# Shaping a minibinder against a thioesterase family protein

The starting design is a 63-residue minibinder that lays its second strand alongside a strand of its target, a thioesterase family protein from an Anaerolineae bacterium.

Target: MSRVKLEEQPTYEFSHTVTVRVTDLNYGNHLANDAVVGLISEARVHLLRTLGLSELNLGDGQTGIILGDLVVNFKAEGFLFDVLHIDCHIGDISRKSFRIFYRLSKDAQLVALAETGIITFNYADRQTVSIPNTFLQALNNYQNS

Starting design: MSEFTIEAEVYPDDDDGDYTMVIRFRGFPPAFQDDAERALLRALRNSPPNSPEIRITSTRRER

Predicted starting complex, target first:
Amino acid sequence: MSRVKLEEQPTYEFSHTVTVRVTDLNYGNHLANDAVVGLISEARVHLLRTLGLSELNLGDGQTGIILGDLVVNFKAEGFLFDVLHIDCHIGDISRKSFRIFYRLSKDAQLVALAETGIITFNYADRQTVSIPNTFLQALNNYQNS
Amino acid sequence: MSEFTIEAEVYPDDDDGDYTMVIRFRGFPPAFQDDAERALLRALRNSPPNSPEIRITSTRRER
């Protein structure tokens, strides 16, 4: 079975900071696998908010997102009260999908790399749809400002 | 009838101490995707790095 290999991106245009909480720890007192997924979700919500968007509304009032996949490569352990920087990049843009690339670090130490495959979706029609121009315009404006 | 499947695998990388988690979502992502996702993540919370594949299927009941 081929393994997924994640690499750091050349640039990360979004940034978010979280502090590891007691409820983020597993039984071994390290940042839990599932907590990282929650932190990534939070960073994604903040990323979209920075663009003036949300997961249910990519600017056209009818298009949201769903996840196709999520990959996390754990490089170092996180501990209670660690301040994690979550840097994000939007890339691999296709007609109906894009990827978000995440870099989680503390004190410049890499903690994890992650990617989410995002599929643009109309919830009312229950169908995948093309990425709306409103999303593309918001992203381009942000990247050029 | 729609089904929503979450599949997860955790495996060690070739490097010491590193490991990778892959989660794939298939089917219609219902409004309760969070509940199925939470059940999967709870199962993964304490998983060792070389865990067997975990499959959770959530079947959305038709009205």

Binder residues Tyr19, Met21, Ile23 and Phe25 form backbone hydrogen bonds with target Phe74, Val72, Leu70 and Gly68, respectively. Just beyond, the binder's Phe28 rests against target Phe121 and Arg126, while its Leu41 and Arg45 meet the target helix carrying Asp34.

All structures here are computed, as are the effects on binding, and none has been tested experimentally.

## 1. Pro29 to Asp

Binder Pro29 sits in a loop against target Ile66 and Phe121. What happens when it becomes Asp?

The modelled interface improves greatly, and this mutant becomes the current lead. Asp29 only grazes target Arg126, but binder Phe28 gains contact with target Ile66 and Tyr123 and a backbone hydrogen bond to Arg126. Removing the rigid proline may let the loop seat Phe28 better.

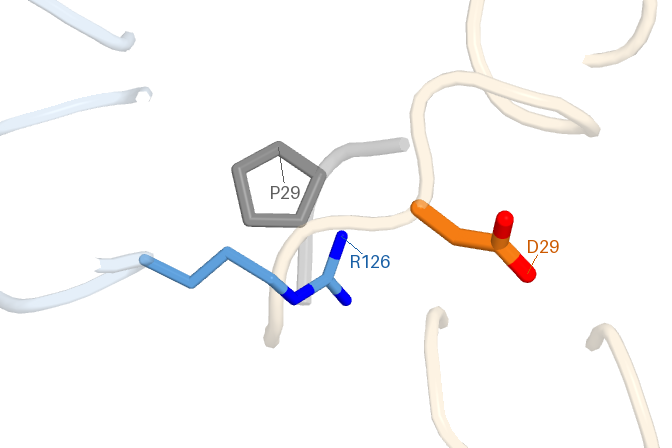
Pro29 (gray, overlaid on the new pose) to Asp (orange), with target Arg126 (blue). The close-ups each come from a single predicted structure, whose polar contacts are dashed; only those that persist from model to model count as bonds in the text.

## 2. Asp13 to Asn, Asp18 to Glu, Asp29 to Glu, Leu41 to Ile

Binder Asp13 hydrogen-bonds to target Asn73, Asp18 pairs with target Lys75, Asp29 lies near target Arg126, and Leu41 covers target Asp34 and Val37. Do four conservative substitutions matter?

Together they are predicted to destabilize the complex, so the current lead stands. Glu29 gains a salt bridge to target Arg126, but binder Phe28 stops packing there and Asn13 loses the hydrogen bond. Those losses may outweigh the gain.

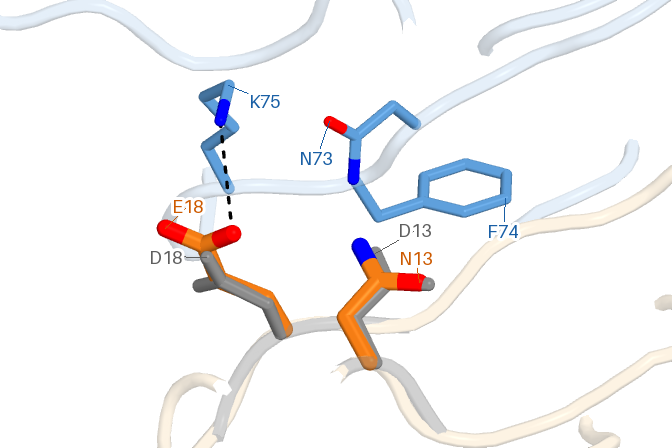
Asp18 to Glu and Asp13 to Asn, with target Asn73, Phe74 and Lys75.

## 3. Ser2 to Arg, Tyr11 to Ile, Pro30 to Leu

Binder Tyr11 lies against target Arg3 and hydrogen-bonds to the backbone of target Val4. Pro30 brushes target Arg126, and Ser2 has no steady partner. How does replacing all three play out?

The modelled interface deteriorates sharply, leaving no reliable pose. Losing Tyr11's contacts is a plausible cause, though not an isolated one.

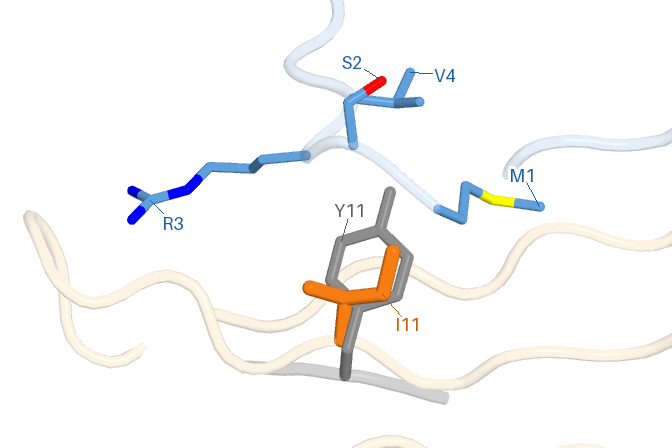
Tyr11 to Ile, with target Met1 through Val4.

## 4. Phe32 to Leu, Asp34 to Arg, Asn46 to Asp

Of these binder residues, only Asn46 engages the target, hydrogen-bonding to its backbone at Tyr27. What follows when all three change?

The mutant is predicted to destabilize the complex. Asp46 loses that bond, and binder Met21 and Ser47 lose contacts with target Asn33. Any of the substitutions could be responsible.

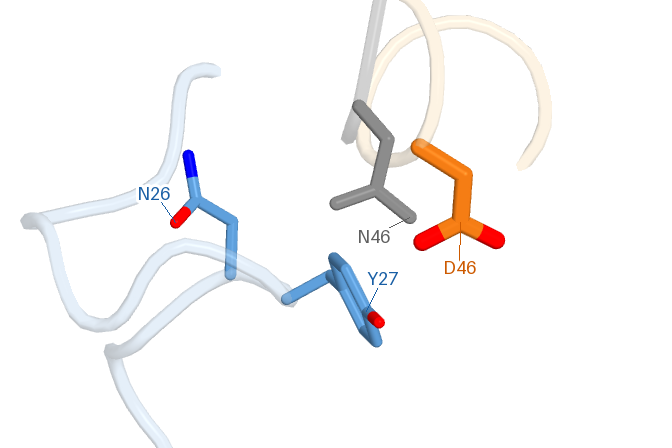
Asn46 to Asp, with target Asn26 and Tyr27.

## 5. Glu7 to Arg, Ala8 to Gln, Asp29 to Glu

Glu7 and Ala8, in the binder's first strand, make no lasting target contact, and Asp29 just reaches target Arg126. Does the interface respond?

It deteriorates severely in the model, and the binder cannot be placed with confidence. The old contacts do not explain why.

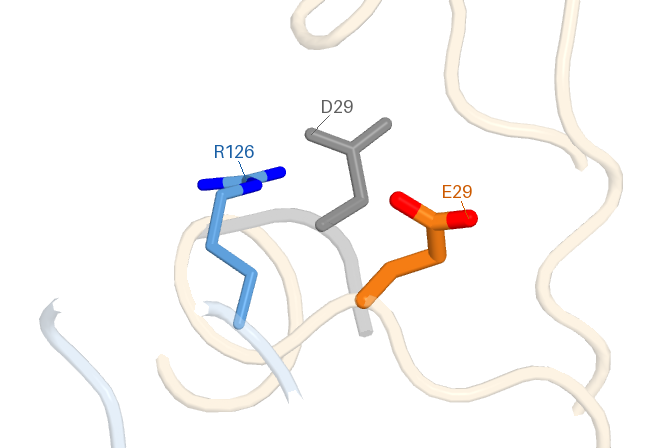
Asp29 to Glu, with target Arg126.

## 6. Tyr11 to Phe, Met21 to Gln, Arg45 to Glu

Binder Tyr11 holds the target's N-terminal loop, Met21 touches target Asn33, Val72 and Phe74, and Arg45 forms a salt bridge with target Asp34. What should we expect?

A large destabilization is predicted, with no dependable pose. Glu45 may repel target Asp34, but the mutant also removes a hydroxyl and makes a hydrophobic side chain polar.

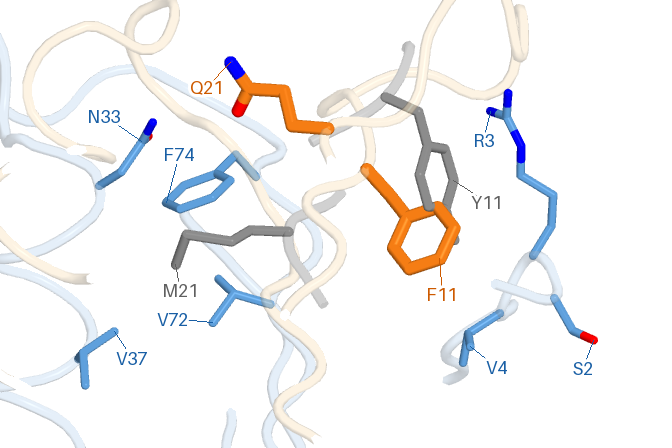
Met21 to Gln and Tyr11 to Phe on the earlier pose, with target Arg3, Val4, Asn33, Val72 and Phe74.

## 7. Phe4 to Val

Phe4, in the binder's first strand, has no regular contact with the target. Does shrinking it make a difference?

The modelled interface deteriorates. Val4 also stays clear of the target, yet binder Met21, Phe28 and Asn46 all lose contacts. Perhaps the ring supports the fold that positions them.

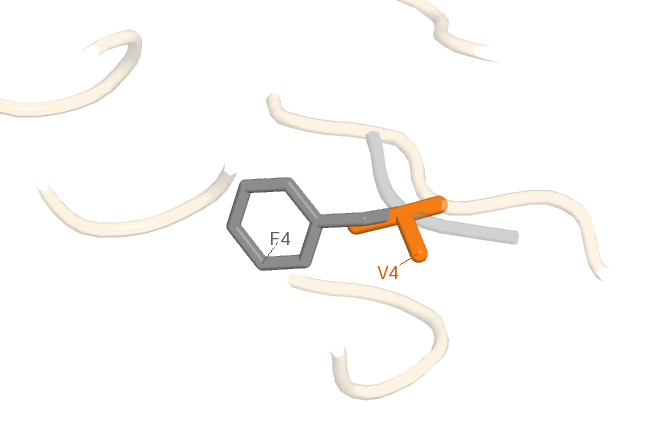
Phe4 to Val, with no target residue close enough to draw.

## 8. Phe25 to Ile

Binder Phe25 lies across target Leu67, Gly68 and Asp69. How does a branched aliphatic side chain compare?

Here it is predicted to destabilize the complex strongly. Ile25 keeps the backbone bond but packs only against target Leu67, and binder Met21, Phe28 and Asn46 again lose contacts. In this sequence, the substitution may unsettle the wider interface.

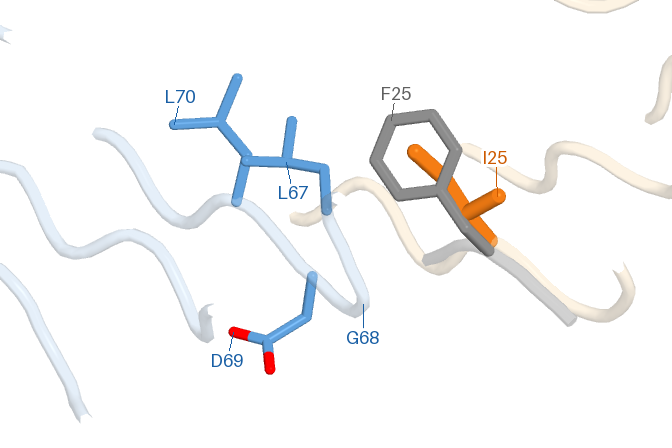
Phe25 to Ile, with target Leu67 through Leu70.

## 9. Ser2 to Arg, Asp18 to Glu, Pro52 to Ile

Binder Asp18 forms a salt bridge with target Lys75, while Ser2 and Pro52 occupy strands without steady target contacts. Which way does this mutant go?

The modelled interface improves, and all three substitutions carry forward. Glu18 keeps the bridge, and Arg2 touches target Arg126 despite their like charges. Binder Arg45 and Asn46 gain hydrogen bonds to target Asn33 and Asn26, though binder Met21 and Leu41 lose some packing. Ile generally suits a strand better than Pro, which may contribute.

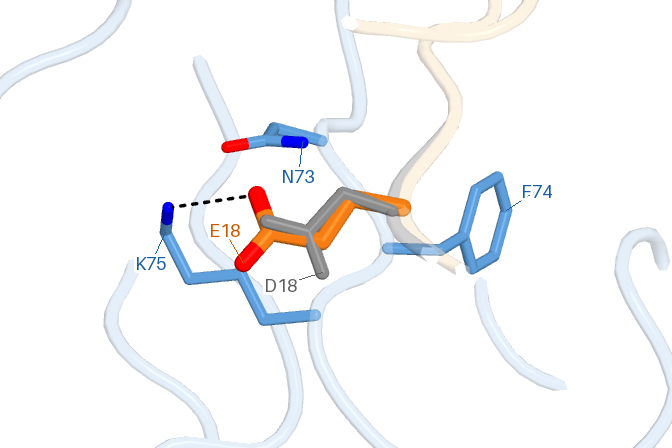
Asp18 to Glu, with target Asn73, Phe74 and Lys75.

## 10. Met21 to Leu, Ile23 to Leu, Phe25 to Tyr, Ser47 to Pro

Binder Met21, Ile23 and Phe25 pair with the target strand, while Ser47 skims target Asn33 and Glu77. What comes of changing them together?

The combination is predicted to stabilize the complex and becomes the current lead. All three strand positions keep their backbone bonds, although Leu21 no longer packs against target Phe74. Hydrogen bonding to target Asn73 shifts to binder Thr20, and Leu41 regains target Asp34. Pro47 might stiffen its loop, but no substitution can be credited alone.

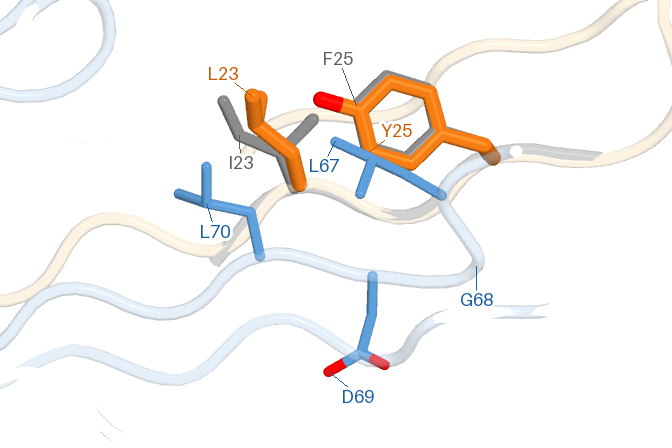
Phe25 to Tyr and Ile23 to Leu, with target Leu67 through Leu70.

## 11. Tyr11 to Phe, Arg42 to His, Arg45 to Val

Binder Tyr11 bonds to target Val4, and Arg42 grazes target Asp34. Arg45 bridges to that same aspartate and hydrogen-bonds to target Leu25 and Asn33. How does the mutant fare?

The modelled interface deteriorates markedly. Phe11 loses its hydrogen bond, His42 has no steady contact, and Val45 merely brushes target Asn26 and Asn33. Losing Arg45's polar network probably contributes.

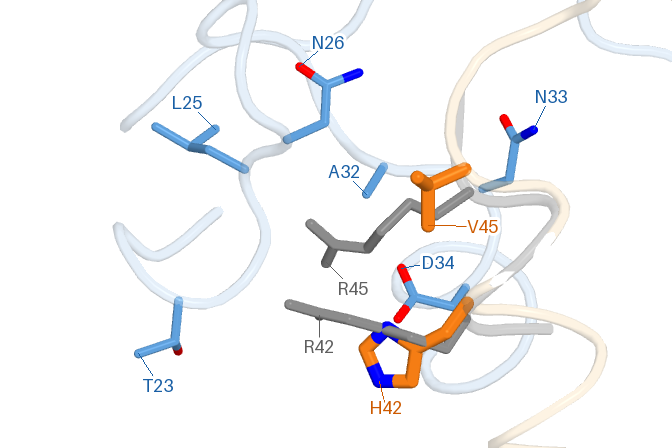
Arg45 to Val and Arg42 to His, with target Leu25, Asn26, Asn33 and Asp34.

## 12. Asn46 to Asp

Binder Asn46 now hydrogen-bonds to target Asn26 and, through its backbone, to target Asn33. What does Asp do on its own?

Predicted stability is essentially unchanged, and the current lead keeps Asn. Both bonds survive, presumably because Asp has a similar shape and also accepts hydrogen bonds.

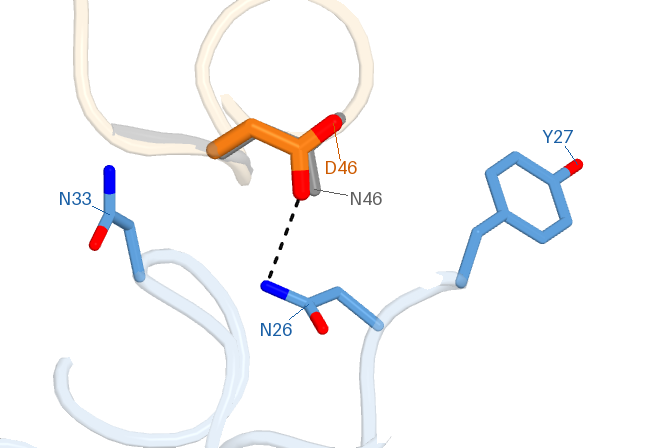
Asn46 to Asp, with target Asn26, Tyr27 and Asn33.

## 13. Val10 to Leu, Tyr25 to Ile, Ser58 to Ala

Binder Tyr25 spans target Leu67 to Asp69, whereas Val10 and Ser58 lack steady target partners. Where does this combination leave us?

It is predicted to stabilize the complex, giving a new current lead. Ile25 again keeps just the backbone bond and its contact with target Leu67. Leu10 grazes target Asn33, and binder Phe28 trades its hydrogen bond to target Arg126 for packing. The contrast with mutant 8 suggests that the effect of Ile25 depends on the surrounding sequence.

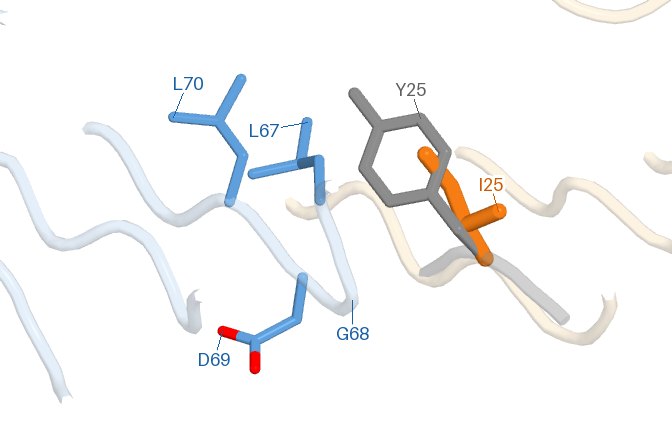
Tyr25 to Ile, with target Leu67 through Leu70.

## 14. Tyr11 to Phe, Phe28 to Met, Arg45 to Asp

Binder Phe28 nestles among target Ile66, Phe121, Tyr123 and Arg126, while Tyr11 and Arg45 still engage target Val4 and Asp34. What is the effect of exchanging all three?

The modelled interface deteriorates greatly. Phe11 and Met28 make only glancing contacts, and Asp45 brings a negative charge close to target Asp34, probably repelling it. New contacts from binder Asp29 and Pro30 apparently cannot compensate.

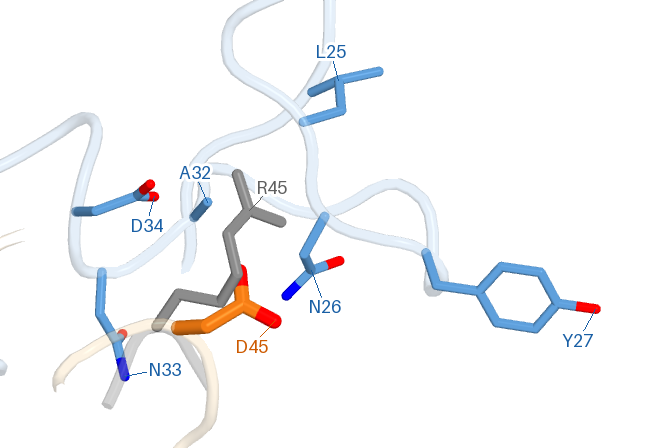
Arg45 to Asp, with target Ala32, Asn33 and Asp34.

## 15. Glu7 to Leu, Val22 to Ile, Phe28 to Met, Leu44 to Tyr

Binder Val22 touches target Val71, Phe28 occupies the patch around target Phe121, and Leu44's backbone bonds to target Asn33. Glu7 has no steady partner. What is your prediction?

The substitutions are predicted to destabilize the complex severely, and no trustworthy pose emerges. Loss of the Phe28 ring is again a suspect, although three other changes accompany it.

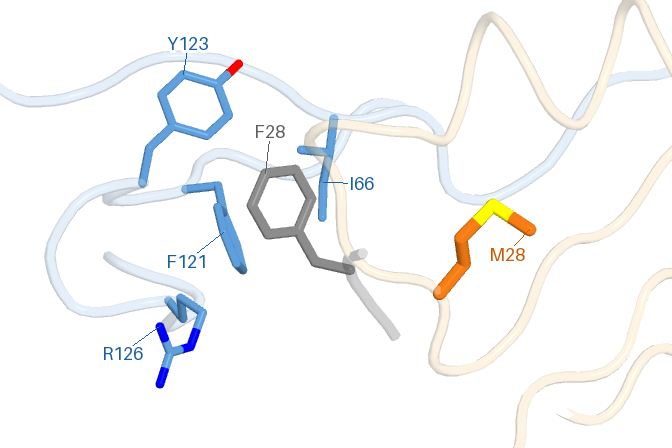
Phe28 to Met on the earlier pose, with target Ile66, Phe121, Tyr123 and Arg126.

## 16. Leu41 to Arg

Leu41, on the binder's helix, leans against target Asp34 and Val37. How does a positive charge behave there?

The modelled interface deteriorates steeply. Arg41 touches target Asp34 without forming a salt bridge and loses target Val37, while binder Arg45 and Asn46 lose hydrogen bonds. The site seems to suit leucine's nonpolar shape despite the nearby acid.

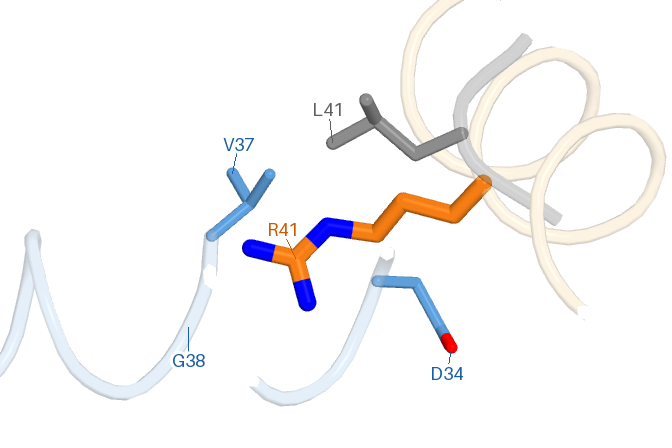
Leu41 to Arg, with target Asp34, Val37 and Gly38.

## What the target wants

The best design is mutant 13, predicted to form a far more stable complex than the starting design. It combines the substitutions of mutants 1, 9, 10 and 13, ending with Ile at position 25.

Final design: MREFTIEAELYPDDDDGEYTLVLRIRGFDPAFQDDAERALLRALRNPPPNSIEIRITATRRER

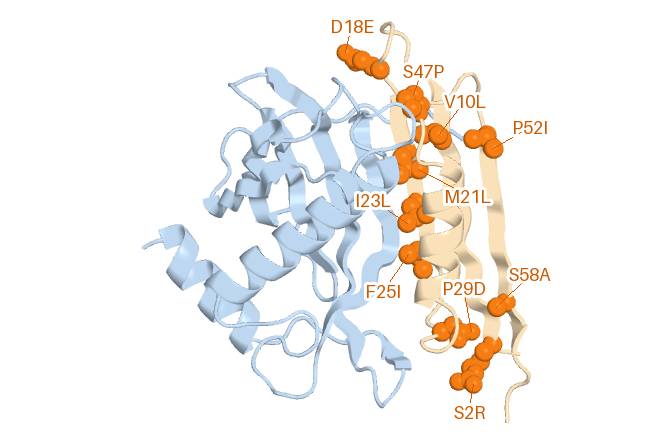
The final complex, with the target pale blue, the binder pale orange and side chains that differ from the start as orange spheres.

The predictions favor a binder strand whose positions 19, 21, 23 and 25 pair with the target backbone and carry aromatic or aliphatic side chains. Position 25 accepts Phe or Tyr, and Ile only in some contexts. Beyond the strand, they favor Asp over Pro at 29, with Phe28 against target Ile66, Phe121 and Tyr123.

They also favor Leu41 against target Val37, Arg45 paired with target Asp34, an acid at 18 facing target Lys75, and Tyr11 hydrogen-bonded to target Val4. The evidence for binder Tyr11, Phe28 and Arg45 comes only from combined substitutions, and position 18 is only ever tried as an acid.

On these predictions, avoid Arg at binder position 41, an acid at 45, and trimming residues such as Phe4 merely because they lie outside the interface.